# Nanobody substitutions against a Clostridium ATP-cone protein

The target was an ATP-cone domain-containing protein from Clostridium.

Target sequence: MNVIKKDGSIQNLNIEKIQTSIINASNDINFSLNSSDIKDISNEIITVLNKIRKDNTSTYELVGITIKSLIKLGFRDIAKSYFSHNLI

Starting nanobody, numbered sequentially along the chain: QVQLVESGGGLVQAGGSLRLSCAASGSTSSAYNQGWYRQAPGKQRELVAVINEFGLTAYADSVEGRSTISSDNAKNTVYLQLSSLKPEDTAVYYCNALKLSKDASALYTDYWGQGTQVTVSS

Predicted starting complex, target first:
């Protein structure tokens, strides 16, 4: 799975970078995610991504899928923090 | 394609309020983000406020607590309410919509308005 960056460059999807960004967003609001939560969020992101994309996604689409997954799993406050730090 | 037209700018006294409107001429129902940026003379364009497809909002620190972004999907319009305006808020305000392509390319397109001048006098 390739990720098209804002500048048009292409990188491989790295789920660990997404996990790190989620952890940072949760720490910024003093909320501690456990490893089970991170795994569930990651699995939801991959599940959603595979339903809508085969080969390519964009950074903006990944941020949106991550926010959607966080909200679905009950982490709306983390989703707000994540949105503030990862697209603005 | 999408065309964005800003309105509601003008001259206002410090402490005053303005509501900016961004009307779209095409569908923005699939837009990932819609938002407002501003550029003061001699400065880089900066984010003011953004709203995403899930209704989450984010604000620059400089306007947090003094601004509200909202959308009216029936009118295809995004609003920015600014209050407690300061001379530092003087800038050209641009609205923006980011649309993701639905095809396999996963491309995205930024649409920008022409801008509306906001001038805050002391």
């Amino acid at each position: 799975m390739n990720v098209i960056k804002k500048d048009g460059s292409i990188q491989n999807l790295n789920i660990e970078k997404i996990q790190t960004s989620i952890i940072n967003a949760s720490n910024d609001i003093n909320f501690s995610l456990n490893s089970s939560d991170i795994k569930d969020i990651s699995n939801e992101i991959i599940t959603v991504l595979n339903k809508i994309r085969k080969d390519n996604t964009s950074t903006y689409e990944l941020v949106g899928i991550t926010i959607k997954s966080l909200i679905k799993l009950g982490f709306r406050d983390i989703a707000k923090s994540y949105f503030s730090h990862n697209l603005i | 394609q999408v065309q964005l037209v800003e309105s509601g700018g003008g001259l206002v006294q410090a402490g005053g309020s303005l509501r900016l409107s961004c009307a779209a001429s095409g569908s923005t129902s699939s837009a990932y983000n819609q938002g407002w940026y501003r550029q003061a003379p001699g400065k880089q364009r900066e984010l003011v406020a953004v709203i995403n497809e899930f209704g989450l909002t984010a604000y620059a620190d400089s306007v947090e607590g003094r601004s509200t972004i909202s959308s009216d999907n029936a009118k295809n319009t995004v609003y920015l309410q600014l209050s407690s305006l300061k001379p530092e808020d003087t800038a050209v305000y641009y609205c923006n919509a980011l649309k993701l392509s639905k095809d396999a390319s996963a491309l995205y397109t930024d649409y920008w308005g022409q801008g509306t001048q906001v001038t805050v006098s002391s």

Every structure and effect described here came from computational prediction, and none was confirmed by experiment.

## CDR2 at the target helices

The first candidate carried L56→Y in the binder's CDR2, where the leucine lay against target residues A79, K80 and F83. As modeled, the substitution appeared to impair binding severely. The complex could no longer be placed reliably, and the starting design remained the parent sequence. Leucine probably fitted this helical surface closely, leaving little room for a longer, rigid ring with a polar tip.

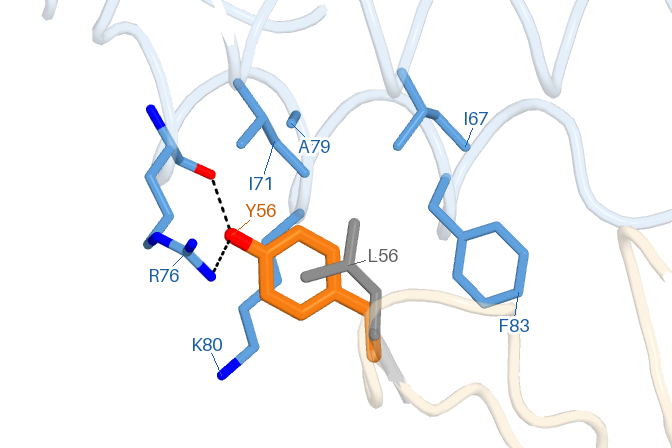
Binder substitution L56→Y near target A79, K80 and F83, with the old side chain in gray, the new one in orange and target residues in blue. The close-ups each come from a single predicted structure, whose polar contacts are dashed; the text goes by what most predictions agree on, which may be fewer bonds.

## CDR3 and CDR1

K102→I replaced a CDR3 lysine that only grazed target R53. This variant was expected to show far weaker binding than the parent sequence and was dropped. No dependable binding arrangement emerged. So slight a contact did not explain the loss, although a β-branched, hydrophobic residue may have suited the loop poorly.

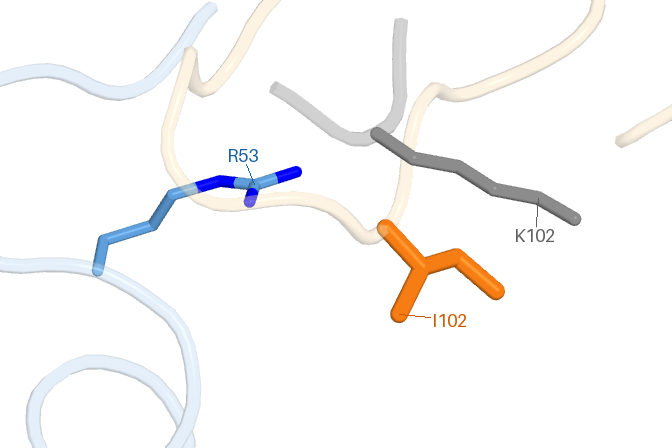
Binder substitution K102→I beside target R53.

A106→S added a hydroxyl to a CDR3 alanine that rested on target R53 and T57. Bearing this substitution, the binder was predicted to bind more strongly, and it became the parent sequence. The serine kept no consistent contact with the target, but its neighbor L107 now settled against target I4, T57 and S58. The benefit seemed indirect: a more polar residue at 106 may have let the loop shift and present the leucine instead.

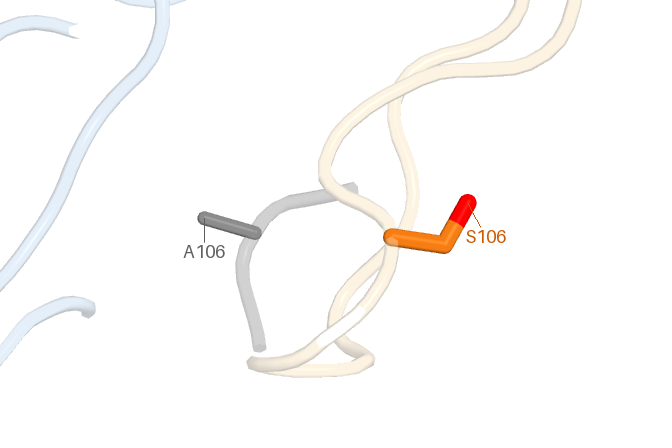
Binder substitution A106→S, with the old binder laid onto the new pose and no target residue near enough to draw.

Next came N33→Y in CDR1, where the asparagine touched target F83. The predicted call was enhanced binding, and the tyrosine joined S106 in the parent sequence. Y33 hydrogen-bonded to the backbone of target Y60 and G64 while nestling against Y60, F83 and L87. Binder Y32 gained hydrogen bonds to the target backbone at G64 and I65, and L107 reached target N56, although binder A58 lost touch with target L87 and binder L100 with target Y60. Tyrosine probably suited the site because its ring filled space among aromatic residues while its hydroxyl reached backbone left accessible by the glycine.

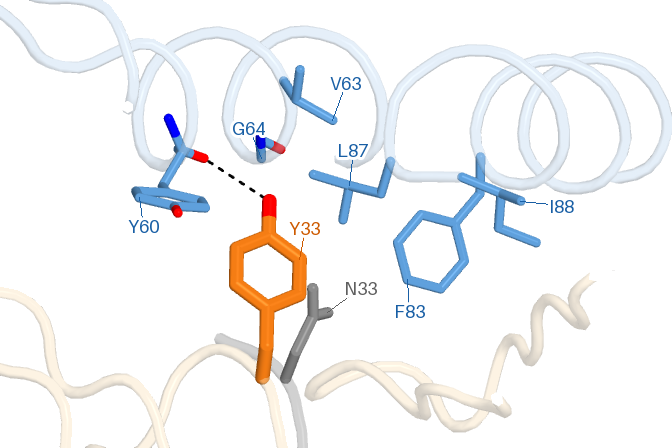
Binder substitution N33→Y among target Y60, G64, F83 and L87.

D103→E lengthened an acidic CDR3 residue that had only brushed target R53. With this change, computed binding came out about equal to that of the parent sequence, which was retained. E103 formed a backbone hydrogen bond with R53, while binder Y32 lost its bond to target I65. The charge was conserved, and a bond made through the backbone presumably depended little on side-chain length.

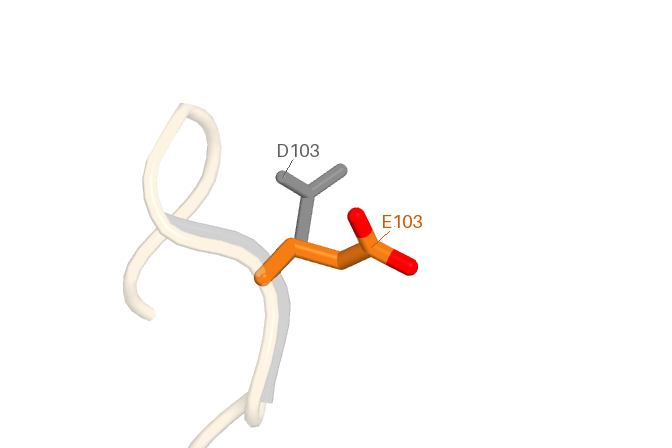
Binder substitution D103→E, with no target residue close enough to be shown.

## Positions facing target F83 and the strands

A58→K put a long, charged side chain in place of a CDR2 alanine that sat against target F83. The resulting binder was expected to bind far less avidly than the parent sequence and was set aside. The prediction gave no trustworthy placement on the target. Lysine probably crowded a spot suited to a methyl group and brought a charge close to a nonpolar surface.

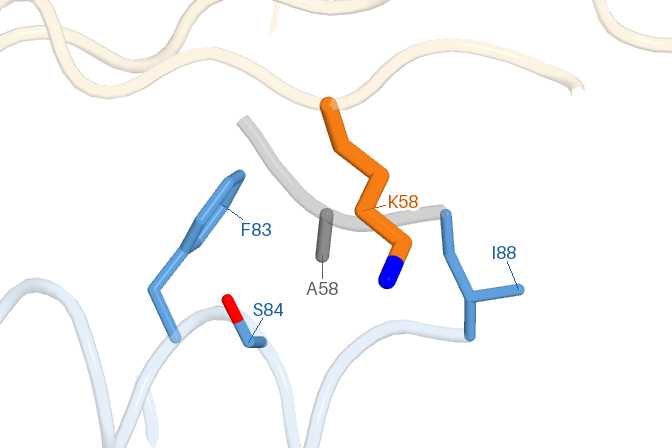
Binder substitution A58→K near target F83, S84 and I88.

The next candidate was L107→K, at the CDR3 leucine that covered target I4, N56, T57 and S58. In the model it appeared to weaken binding drastically, and the leucine stayed. The complex had no well-defined arrangement. A branched hydrocarbon could plausibly shield this patch on the target's strands, whereas lysine would have fitted it less snugly and needed water around its charge.

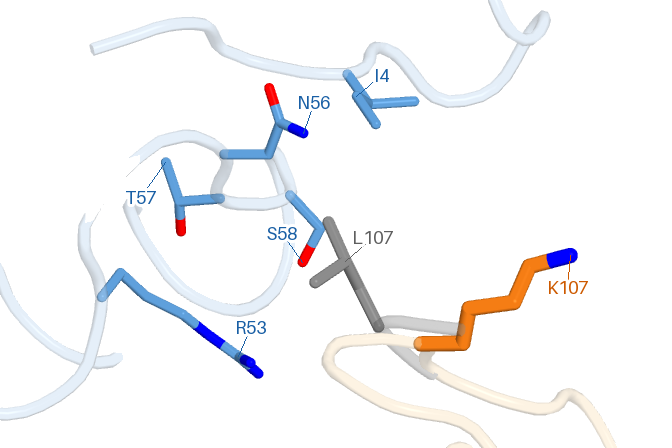
Binder substitution L107→K, with the variant laid onto the earlier design's pose beside target I4, N56, T57 and S58.

## Along CDR2

I51→Y changed a binder residue with no lasting contact to the target. The variant was predicted to show weaker binding than the parent sequence and was not kept. Y51 only skimmed target F83, and binder D103 gained a backbone hydrogen bond to target R53, neither of which accounted for the decline. This isoleucine usually points into a nanobody's core, so the larger ring may have disturbed the support beneath CDR2.

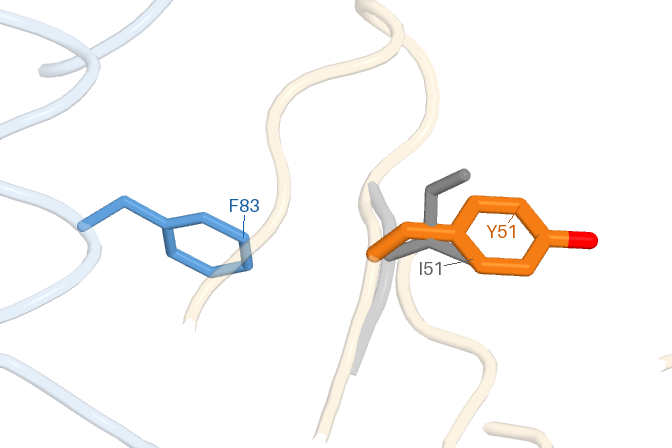
Binder substitution I51→Y near target F83.

N52→I replaced an asparagine that leaned on target F83. Bearing this substitution, the binder was computed to bind much less strongly, so the asparagine was kept. No credible complex was obtained. Contact with a phenylalanine thus did not guarantee that a more hydrophobic residue would help. The small amide may have stabilized the CDR2 turn, or the branched isoleucine may have been too bulky.

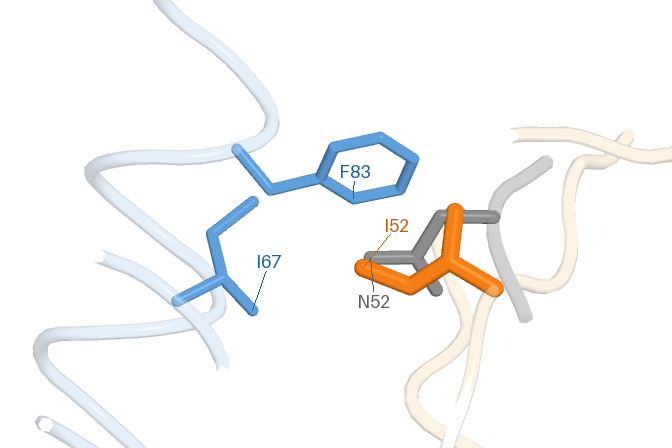
Binder substitution N52→I near target I67 and F83.

E53→P followed, at a binder glutamate that did not consistently touch the target. The prediction was sharply reduced binding, and the parent sequence stood. The binder's position on the target became uncertain, and no direct contact explained why. Proline restricts the backbone and removes its amide hydrogen, which could have distorted the turn carrying binder F54 onto target I67, K68 and I71.

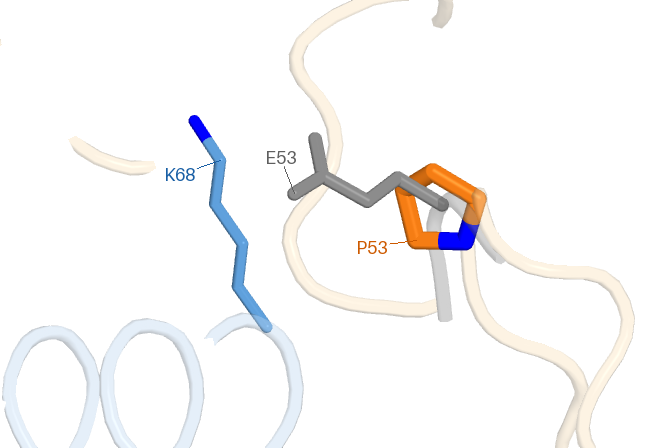
Binder substitution E53→P near target K68.

Y59→L exchanged a binder tyrosine that made only glancing contact with target I88. With leucine there, modeled binding came out roughly level with the parent sequence, and the change was not adopted. L59 lightly touched target L87 instead, and binder Y32 lost its hydrogen bond to target I65. The position seemed peripheral enough to accept either side chain.

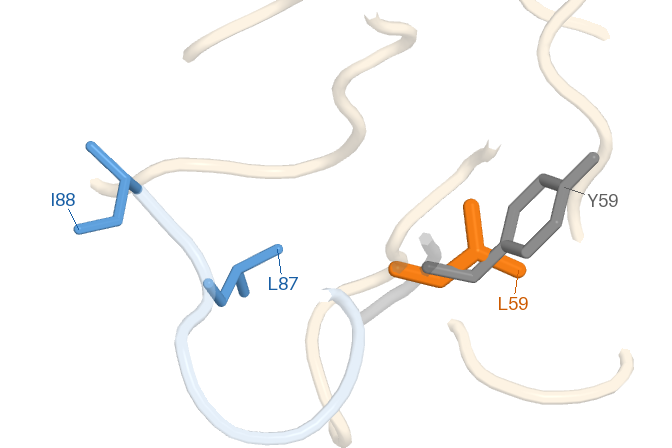
Binder substitution Y59→L beside target L87 and I88.

V50→W enlarged a binder valine that pressed on target F83. This candidate was expected to bind much less avidly than the parent sequence and was discarded. Its placement on the target could not be established. Binder residues 33, 52, 56 and 58 already surrounded F83, so there was probably no space for an indole ring.

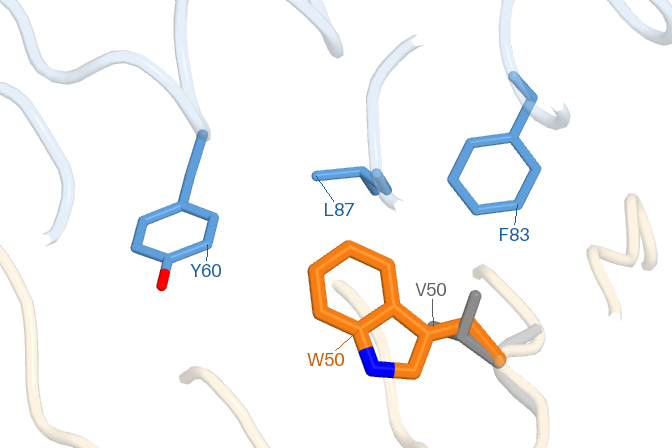
Binder substitution V50→W, with the variant laid onto the earlier design's pose near target Y60, F83 and L87.

## Around target Y60, G64 and R53

Y33→F removed the hydroxyl from the binder tyrosine that bonded to the backbone of target Y60 and G64 and lay against Y60, F83 and L87. As modeled, this appeared to impair binding greatly, and the tyrosine was retained. F33 touched target F83 and I88, but the backbone hydrogen bonds and the Y60 and L87 contacts were gone. Binder Y32 also lost its bond to G64. Since the side chains differed only by the hydroxyl, that group was very likely what anchored the ring, and aromatic bulk alone seemed insufficient.

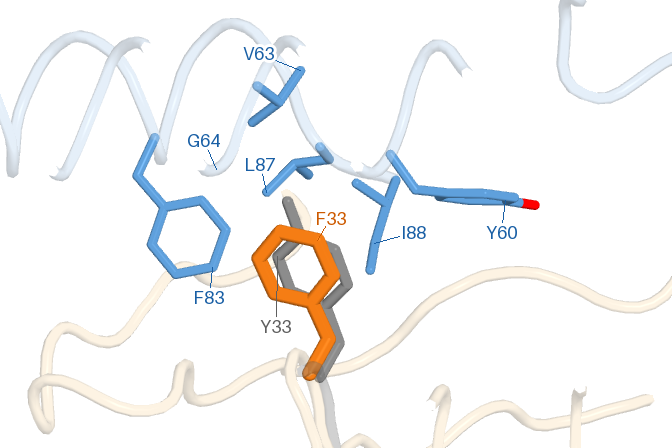
Binder substitution Y33→F among target Y60, G64, F83, L87 and I88.

S101→R altered a CDR3 serine that formed a backbone hydrogen bond with target R53. The variant's predicted binding was on par with the parent sequence, so it was not carried forward. R101 preserved the bond, and binder Y33 picked up a contact with target I88. The side chain probably pointed toward solvent, which would explain why a large positive residue was tolerated near a target arginine.

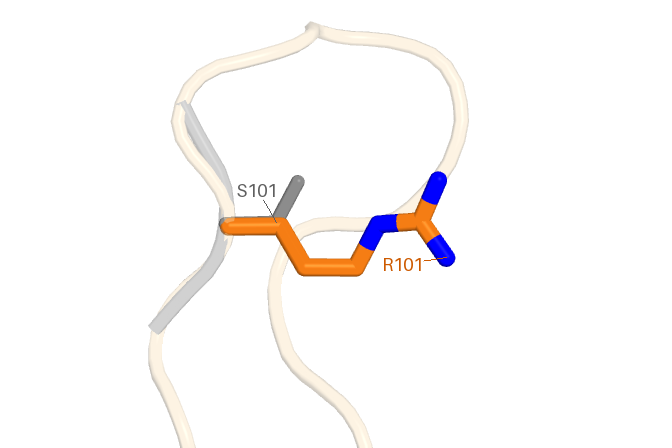
Binder substitution S101→R, with no target residue within drawing range.

L100→H replaced the CDR3 leucine that lay along target E61. Bearing histidine, the binder was predicted to bind far less strongly, and the parent sequence was unchanged. H100 held no stable contact with the target. Binder Y32 shifted onto target Y60 and E61, giving up its packing on G64 and its backbone bonds to G64 and I65. Leucine probably matched the hydrocarbon part of the glutamate better than a flat, polar ring did.

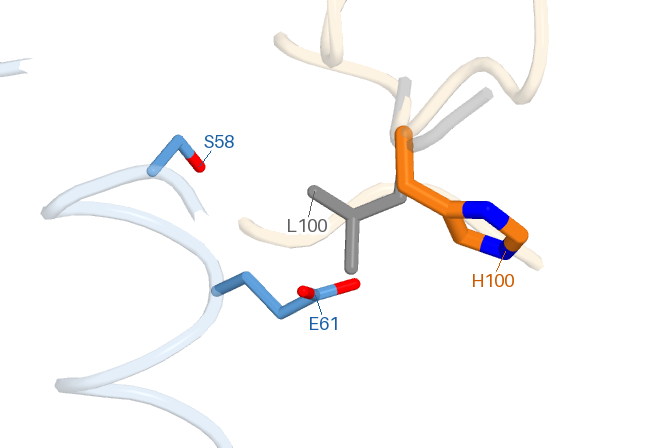
Binder substitution L100→H near target S58 and E61.

Y32→A cut back the CDR1 tyrosine that rested on target G64 and hydrogen-bonded to the backbone of G64 and I65. The computed call was enhanced binding, and this candidate became the parent sequence. A32 made no persistent contact, but binder Y33 gained target I88, L100 regained target Y60, and D103 formed a backbone hydrogen bond with target R53. Removing the ring may have relieved crowding and let both loops seat better. It also suggested that the lost Y32 bonds had not been the main cost of L100→H.

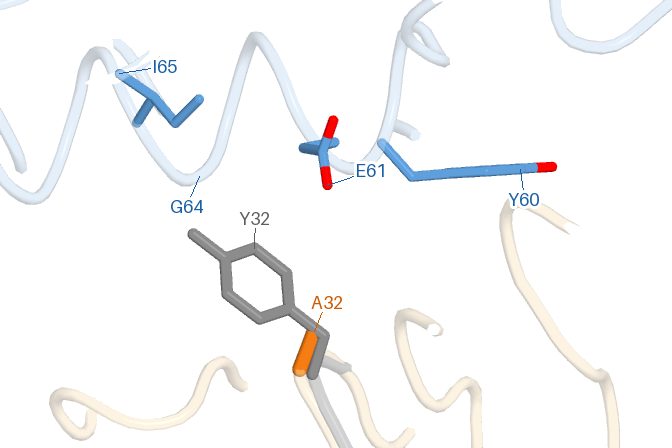
Binder substitution Y32→A near target Y60, E61, G64 and I65.

## The whole interface

The best design combined Y32→A, N33→Y and A106→S. It was predicted to bind far better than the starting nanobody, with a confidently modeled interface.

Final sequence: QVQLVESGGGLVQAGGSLRLSCAASGSTSSAAYQGWYRQAPGKQRELVAVINEFGLTAYADSVEGRSTISSDNAKNTVYLQLSSLKPEDTAVYYCNALKLSKDASSLYTDYWGQGTQVTVSS

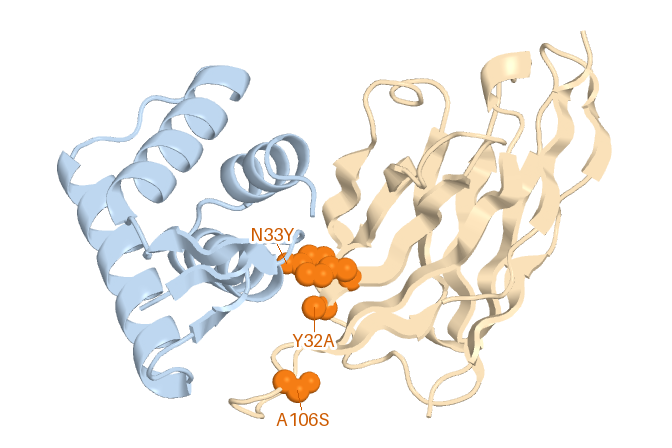
The final complex, with the target in pale blue, the binder in pale orange and the side chains that differ from the start as orange spheres.

The predictions favored a binder that fitted closely around target F83 and Y60. Binder position 33 needed tyrosine, with its ring against both residues and its hydroxyl at the backbone of Y60 and G64, and did better with a small alanine beside it at 32. Around F83, the models preferred compact side chains: valine at 50, asparagine at 52, leucine at 56 and alanine at 58. Binder F54 covered target I67, K68 and I71 and made a backbone hydrogen bond with R76, though it was never varied.

In CDR3, the predictions favored leucine at 100 against target Y60 and E61, and leucine at 107 on the target's strands, helped by serine at 106. Binder L98 and Y108, also untested, added packing on Y60. Positions 101 and 103, which met target R53 through backbone bonds, tolerated the substitutions tried, as did peripheral 59.

The models disfavored added bulk around F83, polar or charged replacements for L100 and L107, and loss of the Y33 hydroxyl. They also argued against treating binder I51, E53 and K102 as free positions, since these hardly touched the target yet may have held the loops in shape.